Scientist: The target is an RCK N-terminal domain-containing protein from Cyanophyceae: MAKLHQVNSSDKLLRWLHPGQFDWDEKRPTSAAFKDDEMSVDILCLTTIEESYDRAKKIGKNAVVSIPAELVIEKGLEVKHDPVDGNDAHAVILGKKTKSIAKFLATNCEVEIYPSKDEPS

The starting binder is this nanobody, numbered sequentially along its chain: EVQLLESGGGEVQPGGSLRLSCAASGFTESIYQMSWYRQAPGKQREWVSTIDDDDDTYYAESVKGRFTISRDNAKNTLYLQMSSLRAEDTAVYYCAAYSRYDRGPDDAIYWGQGTLVTVKP

This is the structural model for those sequences.
Amino acid sequence: MAKLHQVNSSDKLLRWLHPGQFDWDEKRPTSAAFKDDEMSVDILCLTTIEESYDRAKKIGKNAVVSIPAELVIEKGLEVKHDPVDGNDAHAVILGKKTKSIAKFLATNCEVEIYPSKDEPS
Amino acid sequence: EVQLLESGGGEVQPGGSLRLSCAASGFTESIYQMSWYRQAPGKQREWVSTIDDDDDTYYAESVKGRFTISRDNAKNTLYLQMSSLRAEDTAVYYCAAYSRYDRGPDDAIYWGQGTLVTVKP
């Protein structure tokens, strides 16, 4: 196993969105996209947005957003590098995401790849 | 294990109404979002509506103002109230539940078997 990356405040984290986790009125993810207790993300410095999106498409995800790790750490959440088969960039954001925390992350992320203009599937 | 069973589909005249139900069993605390999808003949499955565990609701543009998603946690049941139905709404409607616990590429979306809605010409 390769040595684990120590996630720090300068890292960016990629979150994949399921269909229905994007709010077209607000042009951002819904807060539900950030409510997993062991929330999967990709560490951007260990991959690329395009490679991450290619993986996301294989399991039906249709958009990618980035979250500064600083914001996650500011909310008292832990980020752990957690490589899995086929994704060495995989990490988890541990801890309960309250409605307030999930909305904060959804509001302060940047959309890297928007969902297609066709209806999501 | 979570199992989802849709009901309430049938034939209806244009402008009519139907209420779909999705009974959940084997439900775990890991489910943070439930959704309706539909698949018309010859088309890809498309997202219709979402309700999260805080009861925030979201709708595809094509159904806004006509469809209402809701749930009854005491009955473990998801609903879709459909009104002002059009021929374009003819599809098999699927209930989906999203797992809160997802570590790596394994995305635990539970799907129902579907219920057919036919809007007559």
């Amino acid at each position: 196993m390769a040595k684990l990356h120590q996630v720090n405040s300068s890292d960016k984290l990629l979150r994949w969105l399921h269909p229905g986790q994007f709010d077209w009125d607000e042009k951002r993810p819904t807060s539900a996209a950030f409510k997993d207790d062991e929330m999967s993300v990709d560490i951007l410095c260990l991959t690329t947005i395009e490679e991450s999106y290619d993986r996301a498409k294989k399991i039906g995800k249709n958009a990618v957003v980035s979250i500064p790790a600083e914001l996650v750490i500011e909310k008292g959440l832990e980020v752990k590098h957690d490589p899995v088969d086929g994704n060495d960039a995989h990490a988890v954001i541990l801890g309960k995401k309250t409605k307030s925390i999930a909305k904060f992350l959804a509001t302060n992320c940047e959309v890297e790849i928007y969902p297609s203009k066709d209806e999501p599937s | 294990e979570v199992q989802l069973l849709e009901s309430g589909g049938g034939e209806v005249q244009p402008g009519g109404s139907l209420r779909l139900s999705c009974a959940a069993s084997g439900f775990t605390e890991s489910i943070y979002q439930m959704s309706w999808y539909r698949q018309a003949p010859g088309k890809q499955r498309e997202w219709v509506s979402t309700i999260d565990d805080d009861d925030d609701t979201y709708y595809a543009e094509s159904v806004k103002g006509r469809f209402t998603i809701s749930r009854d946690n005491a009955k473990n049941t998801l609903y879709l109230q459909m009104s002002s139905l059009r021929a374009e709404d003819t599809a098999v409607y699927y209930c989906a539940a999203y797992s809160r616990y997802d570590r790596g590429p394994d995305d635990a979306i539970y799907w129902g078997q579907g219920t057919l809605v036919t809007v007559k010409p």

All structures and binding outcomes here are computed predictions, not measurements.

The first design changes binder Tyr32 to Ile and Arg100 to Glu. Tyr32, in CDR1, rests against target Asp36, while Arg100, in CDR3, hydrogen-bonds to the backbone of target Lys35 and salt-bridges Asp37. How is the favourability of binding affected?

Colleague: It is predicted to be about the same, so the starting design remains the parent. The binder repositions, with Ile32 grazing target Ala32 and Glu100 finding no lasting partner. The contacts don't explain why these losses cost so little.

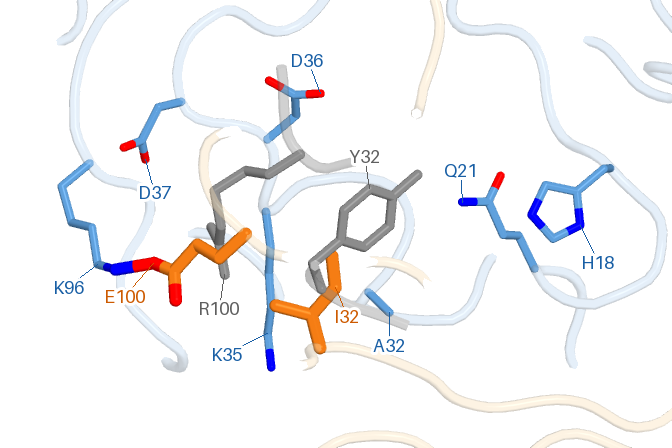
Binder Tyr32 to Ile and Arg100 to Glu, with old side chains gray, new ones orange, and target residues including Ala32, Asp36 and Asp37 blue. Only one of the repeated predictions is pictured each time, with dashes for its possible hydrogen bonds; the text goes by what most predictions agree on, which may be fewer bonds.

Scientist: Binder Gln33 hydrogen-bonds to target Gln21, and Asp54, in CDR2, salt-bridges target Lys35 and touches Lys99. Does changing Gln33 to Met and Asp54 to Val leave binding intact?

Colleague: No, predicted binding is impaired, and the parent stays. The binder cannot be placed reliably. Both changes replace polar partners with hydrophobic groups, so either could be responsible.

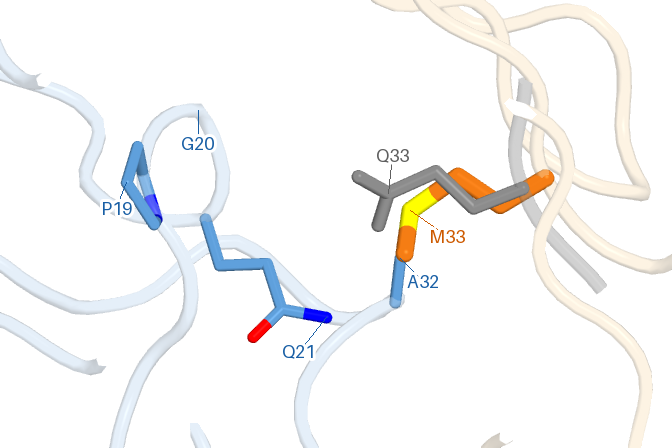
Binder Gln33 to Met, overlaid on the parent's pose, near target Pro19, Gly20, Gln21 and Ala32.

Scientist: In CDR3, Arg103 salt-bridges target Glu38 and Asp82, and Pro105 just brushes target Val84. Would you expect Arg103 to Lys with Pro105 to Ser to destabilise the complex?

Colleague: No, the complex is likely stabilised, and this becomes the parent. Lys103 holds no persistent contact, but Ser105 lies against target Trp16 and hydrogen-bonds through its backbone to His90. Replacing proline frees a backbone NH and may let the loop settle, though neither change is tested alone.

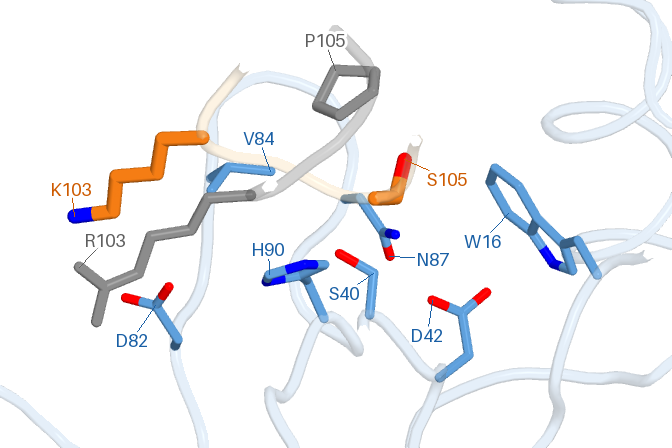
Binder Arg103 to Lys and Pro105 to Ser, near target Trp16, Asp82, Val84 and His90.

Scientist: Binder Tyr98 leans on target His18, while Lys103 has no regular partner. Can you tell me whether Tyr98 to Phe with Lys103 to Arg improves or worsens binding?

Colleague: It greatly worsens predicted binding, so neither is kept. No dependable arrangement emerges, and this pair cannot separate the missing hydroxyl from the restored arginine.

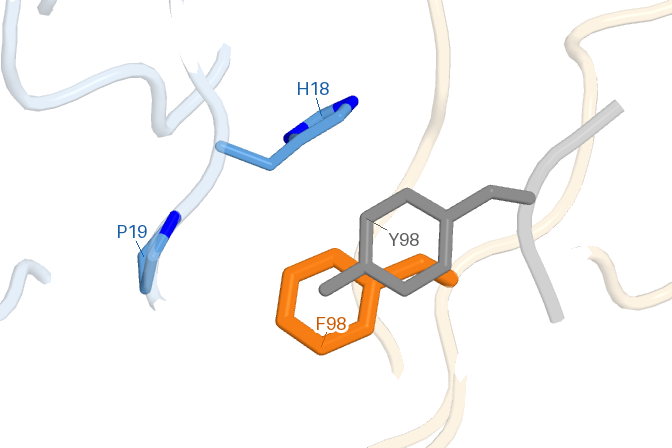
Binder Tyr98 to Phe, beside target His18 and Pro19.

Scientist: Binder Asp54 pairs with target Lys35 and touches Lys99, and binder Ser105 meets target Trp16 and His90. How do Asp54 to Leu and Ser105 to Arg affect the favourability of binding?

Colleague: It goes down in the prediction, and the parent stands. Leu54 touches target Ser31, Lys35 and Lys99, while Arg105 only skims the surface. The binder moves and its Asp53 also loses a salt bridge to target Lys35, so weaker charge pairing may contribute.

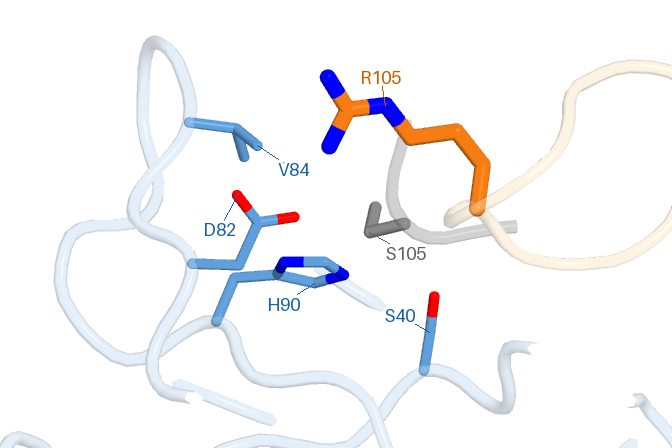
Binder Ser105 to Arg, with the parent overlaid on the new pose, near target Ser40, Asp82, Val84 and His90.

Scientist: Does binder Tyr98 to Phe alone, at the ring lying against target His18, leave binding intact?

Colleague: No, it severely impairs modelled binding and is dropped. Again there is no trustworthy placement, so this change could account for the earlier pair's result. Only the hydroxyl is removed, which suggests a polar role that the ring contact doesn't reveal.

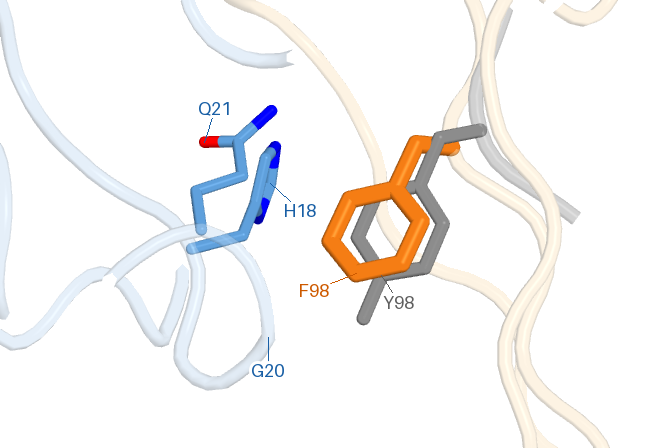
Binder Tyr98 to Phe, with target His18, Gly20 and Gln21.

Scientist: Tyr58, in CDR2, sits against target Asp23 and Thr30, and the backbone of binder Gly104 hydrogen-bonds to target His90. Would you expect Tyr58 to Asp with Gly104 to Arg to destabilise the complex?

Colleague: Yes, it is likely destabilised, so the parent is retained. In an altered pose, Asp58 hydrogen-bonds to target Ser31 and Arg104 touches target Val84. The cost may come from losing the aromatic surface, glycine's flexibility, or both.

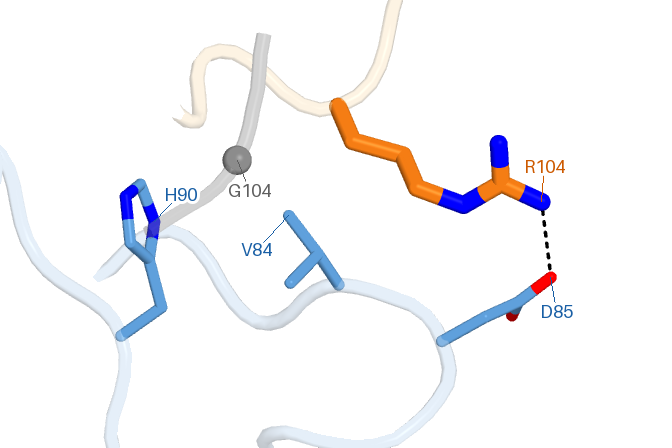
Binder Gly104 to Arg, near target Val84, Asp85 and His90.

Scientist: In this parent, binder Tyr32 contacts target Ala32. Does Tyr32 to Arg improve or worsen binding?

Colleague: It worsens computed binding and is set aside. Arg32 gains a salt bridge to target Asp36, but the binder moves, its Gln33 losing target Gln21 and its Ile109 losing target His18. The new charge pair apparently doesn't repay those losses.

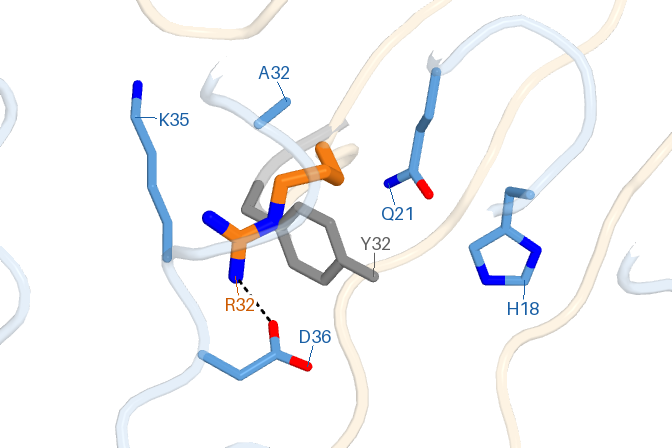
Binder Tyr32 to Arg, among target His18, Gln21, Ala32, Lys35 and Asp36.

Scientist: Tyr101, in CDR3, has no consistent contact with the target. How does Tyr101 to Ser affect the favourability of binding?

Colleague: It goes up sharply in the prediction, making this the parent. Ser101 has no lasting contact either, but the binder reseats. Its Tyr32 now hydrogen-bonds to target Asp36, and its Gln33 trades target Gln21 for Thr30 and the Gly20 backbone. The effect seems indirect: perhaps the bulky ring hindered this fit.

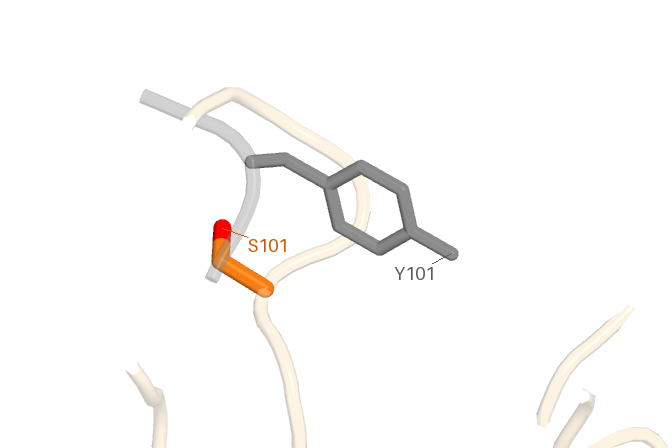
Binder Tyr101 to Ser, with no target residue close enough to draw.

Scientist: Binder Arg100 now salt-bridges target Asp36 and Glu38, and binder Ile109 rests on target His18. Does Arg100 to Lys with Ile109 to Ser leave binding intact?

Colleague: No, predicted binding is badly impaired, and both are discarded. The binder shifts, Lys100 touches target Asp36 without either salt bridge, and Ser109 disengages. Lysine may not span two carboxylates as arginine can, and serine may be too small to cover the histidine.

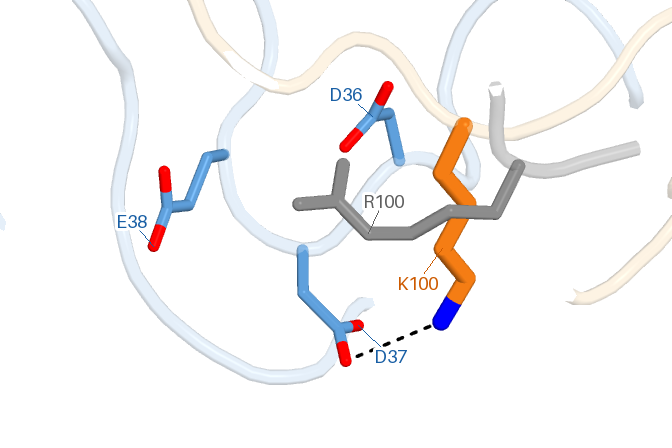
Binder Arg100 to Lys, beside target Asp36, Asp37 and Glu38.

Scientist: Binder Tyr32 lies along target Ala32, Lys35 and Asp36, hydrogen-bonding to the last, while binder Arg100 bridges target Asp36 and Glu38. Would you expect Tyr32 to Arg with Arg100 to Lys to destabilise the complex?

Colleague: Yes, it is likely much less stable, so the parent holds. In the resulting pose, Arg32 scarcely reaches target Asp36 and Asp37, and Lys100 has no stable partner. Positive charge alone seems insufficient for this acidic loop; geometry probably matters too.

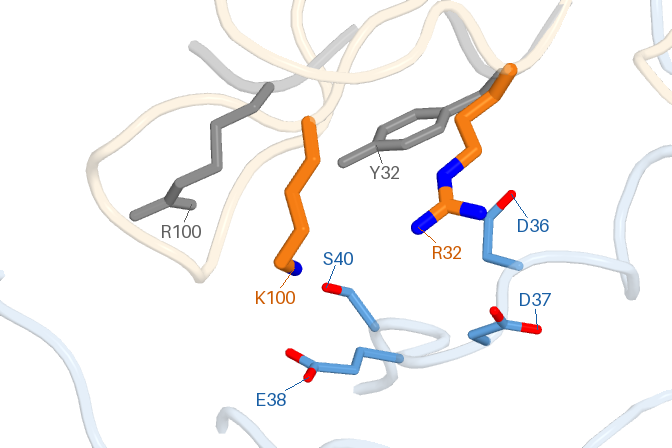
Binder Tyr32 to Arg and Arg100 to Lys, with the parent overlaid on the new pose, near target Asp36, Asp37 and Glu38.

Scientist: Binder Asp54 now salt-bridges target Lys99 and Lys103, both helical residues. Can you tell me whether Asp54 to Trp improves or worsens binding?

Colleague: It worsens predicted binding and isn't kept. Trp54 spreads over a patch including target Ser31, Lys35 and Lys99, but the binder is displaced and its Gln33 loses target Thr30. Extra surface seems a poor substitute for a carboxylate among lysines, consistent with the valine and leucine designs.

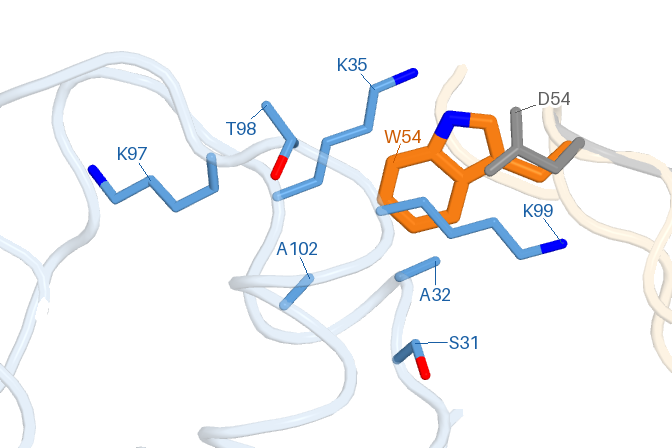
Binder Asp54 to Trp, with the parent overlaid on the new pose, near target Ser31, Ala32, Lys35 and Lys99.

Scientist: Asp107, in CDR3, salt-bridges target Arg15 and hydrogen-bonds to His18 and Gln21, while binder Asp54 holds those lysines. How do Asp54 to Ser and Asp107 to Glu affect the favourability of binding?

Colleague: It is computed to fall steeply, leaving the parent in place. Ser54 hardly reaches target Lys99. Glu107 keeps target Arg15 and Gln21 but no longer hydrogen-bonds to His18, and binder Asp106 loses its backbone bonds to target Asp36 and Glu38. Both the lost charge and the longer side chain could contribute.

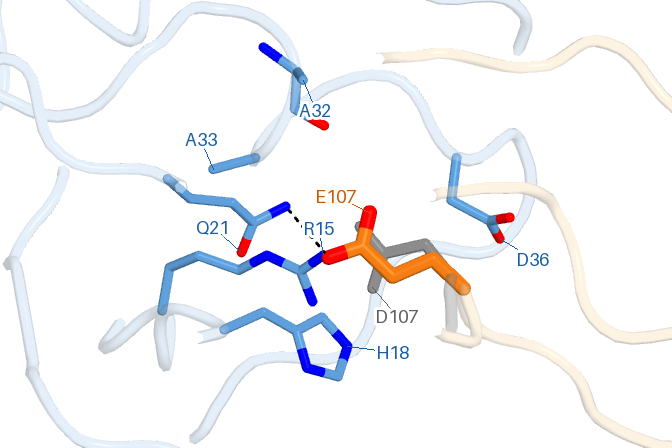
Binder Asp107 to Glu, near target Arg15, His18, Gln21 and Asp36.

Scientist: Binder Ser105 now sits against target Glu38. Does Ser105 to Lys leave binding intact?

Colleague: Yes, predicted binding is essentially untouched, and the parent keeps serine. Lys105 salt-bridges target Asp82, while binder Asp106 loses a hydrogen bond to the backbone of target Ser40. The gain and loss may cancel.

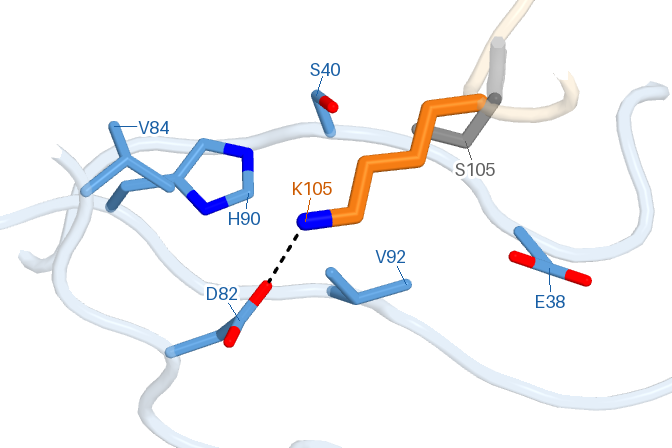
Binder Ser105 to Lys, near target Glu38, Ser40 and Asp82.

Scientist: With binder Arg100 bridging target Asp36 and Glu38, and binder Ile109 on target His18, would you expect Arg100 to Leu and Ile109 to Leu to destabilise the complex?

Colleague: Yes, it is likely strongly destabilised, and neither is carried forward. Leu100 touches target Asp36 but cannot form salt bridges, Leu109 only grazes target His18, and binder Tyr32 loses target Asp36. Lost charge pairing plausibly matters in this parent's pose, though the altered branching at 109 may also count.

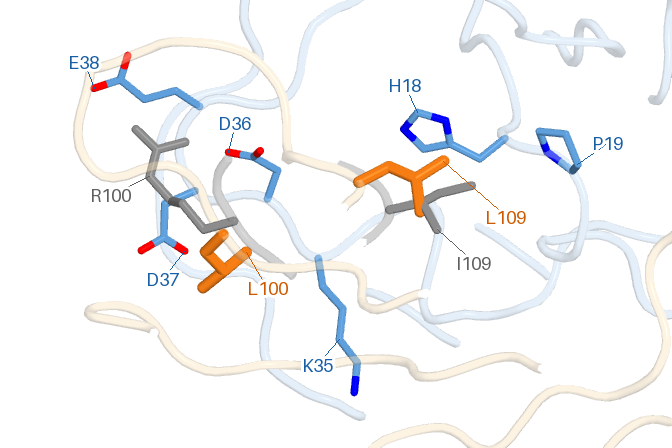
Binder Arg100 to Leu and Ile109 to Leu, near target His18, Asp36 and Glu38.

Scientist: Which design ranks highest overall?

Colleague: The one carrying Tyr101 to Ser, Arg103 to Lys and Pro105 to Ser. It has a confidently modelled interface and is predicted to bind far better than the start.

Its sequence is: EVQLLESGGGEVQPGGSLRLSCAASGFTESIYQMSWYRQAPGKQREWVSTIDDDDDTYYAESVKGRFTISRDNAKNTLYLQMSSLRAEDTAVYYCAAYSRSDKGSDDAIYWGQGTLVTVKP

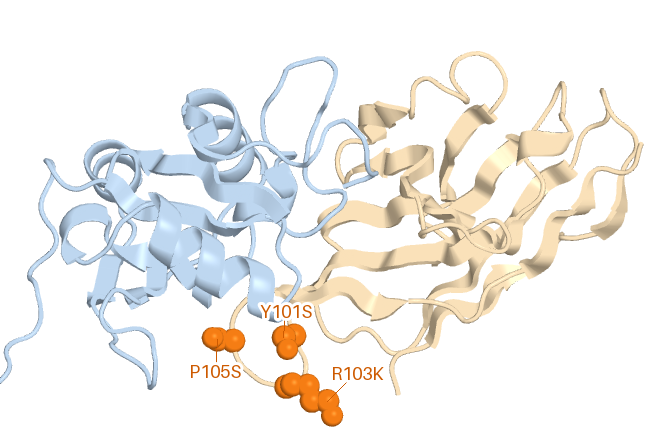
The whole final complex, with the target pale blue, the binder pale orange and side chains differing from the start as orange spheres.

Scientist: What does this target want from a binder?

Colleague: The predictions favour an acidic CDR2, with Asp53, Asp54 and Asp56 facing target Lys35, Lys99 and Lys103. Around the target's His18 to Gln21 loop, they favour hydrogen bonds from binder Gln33, Tyr37, Tyr98 and Asp107, with nonpolar cover from Trp47 and Ile109. Tyr98 bonds to the target Pro19 backbone in the final model, which may explain the value of its hydroxyl.

Binder Tyr32 and Arg100 suit the acidic stretch at target Asp36 to Glu38, and binder Asp106 and Asp107 pair with target Arg15. Single changes support binder Tyr32, Asp54 and Tyr98; the other assignments rest on paired changes or contacts alone.

In CDR3, the predictions prefer small serine to tyrosine at 101 and accept serine or lysine at 105. They disfavour hydrophobic replacements at 54, arginine at 32 and phenylalanine at 98. Even conservative swaps at 100, 107 and 109 deserve caution, since designs containing them are predicted to bind far worse.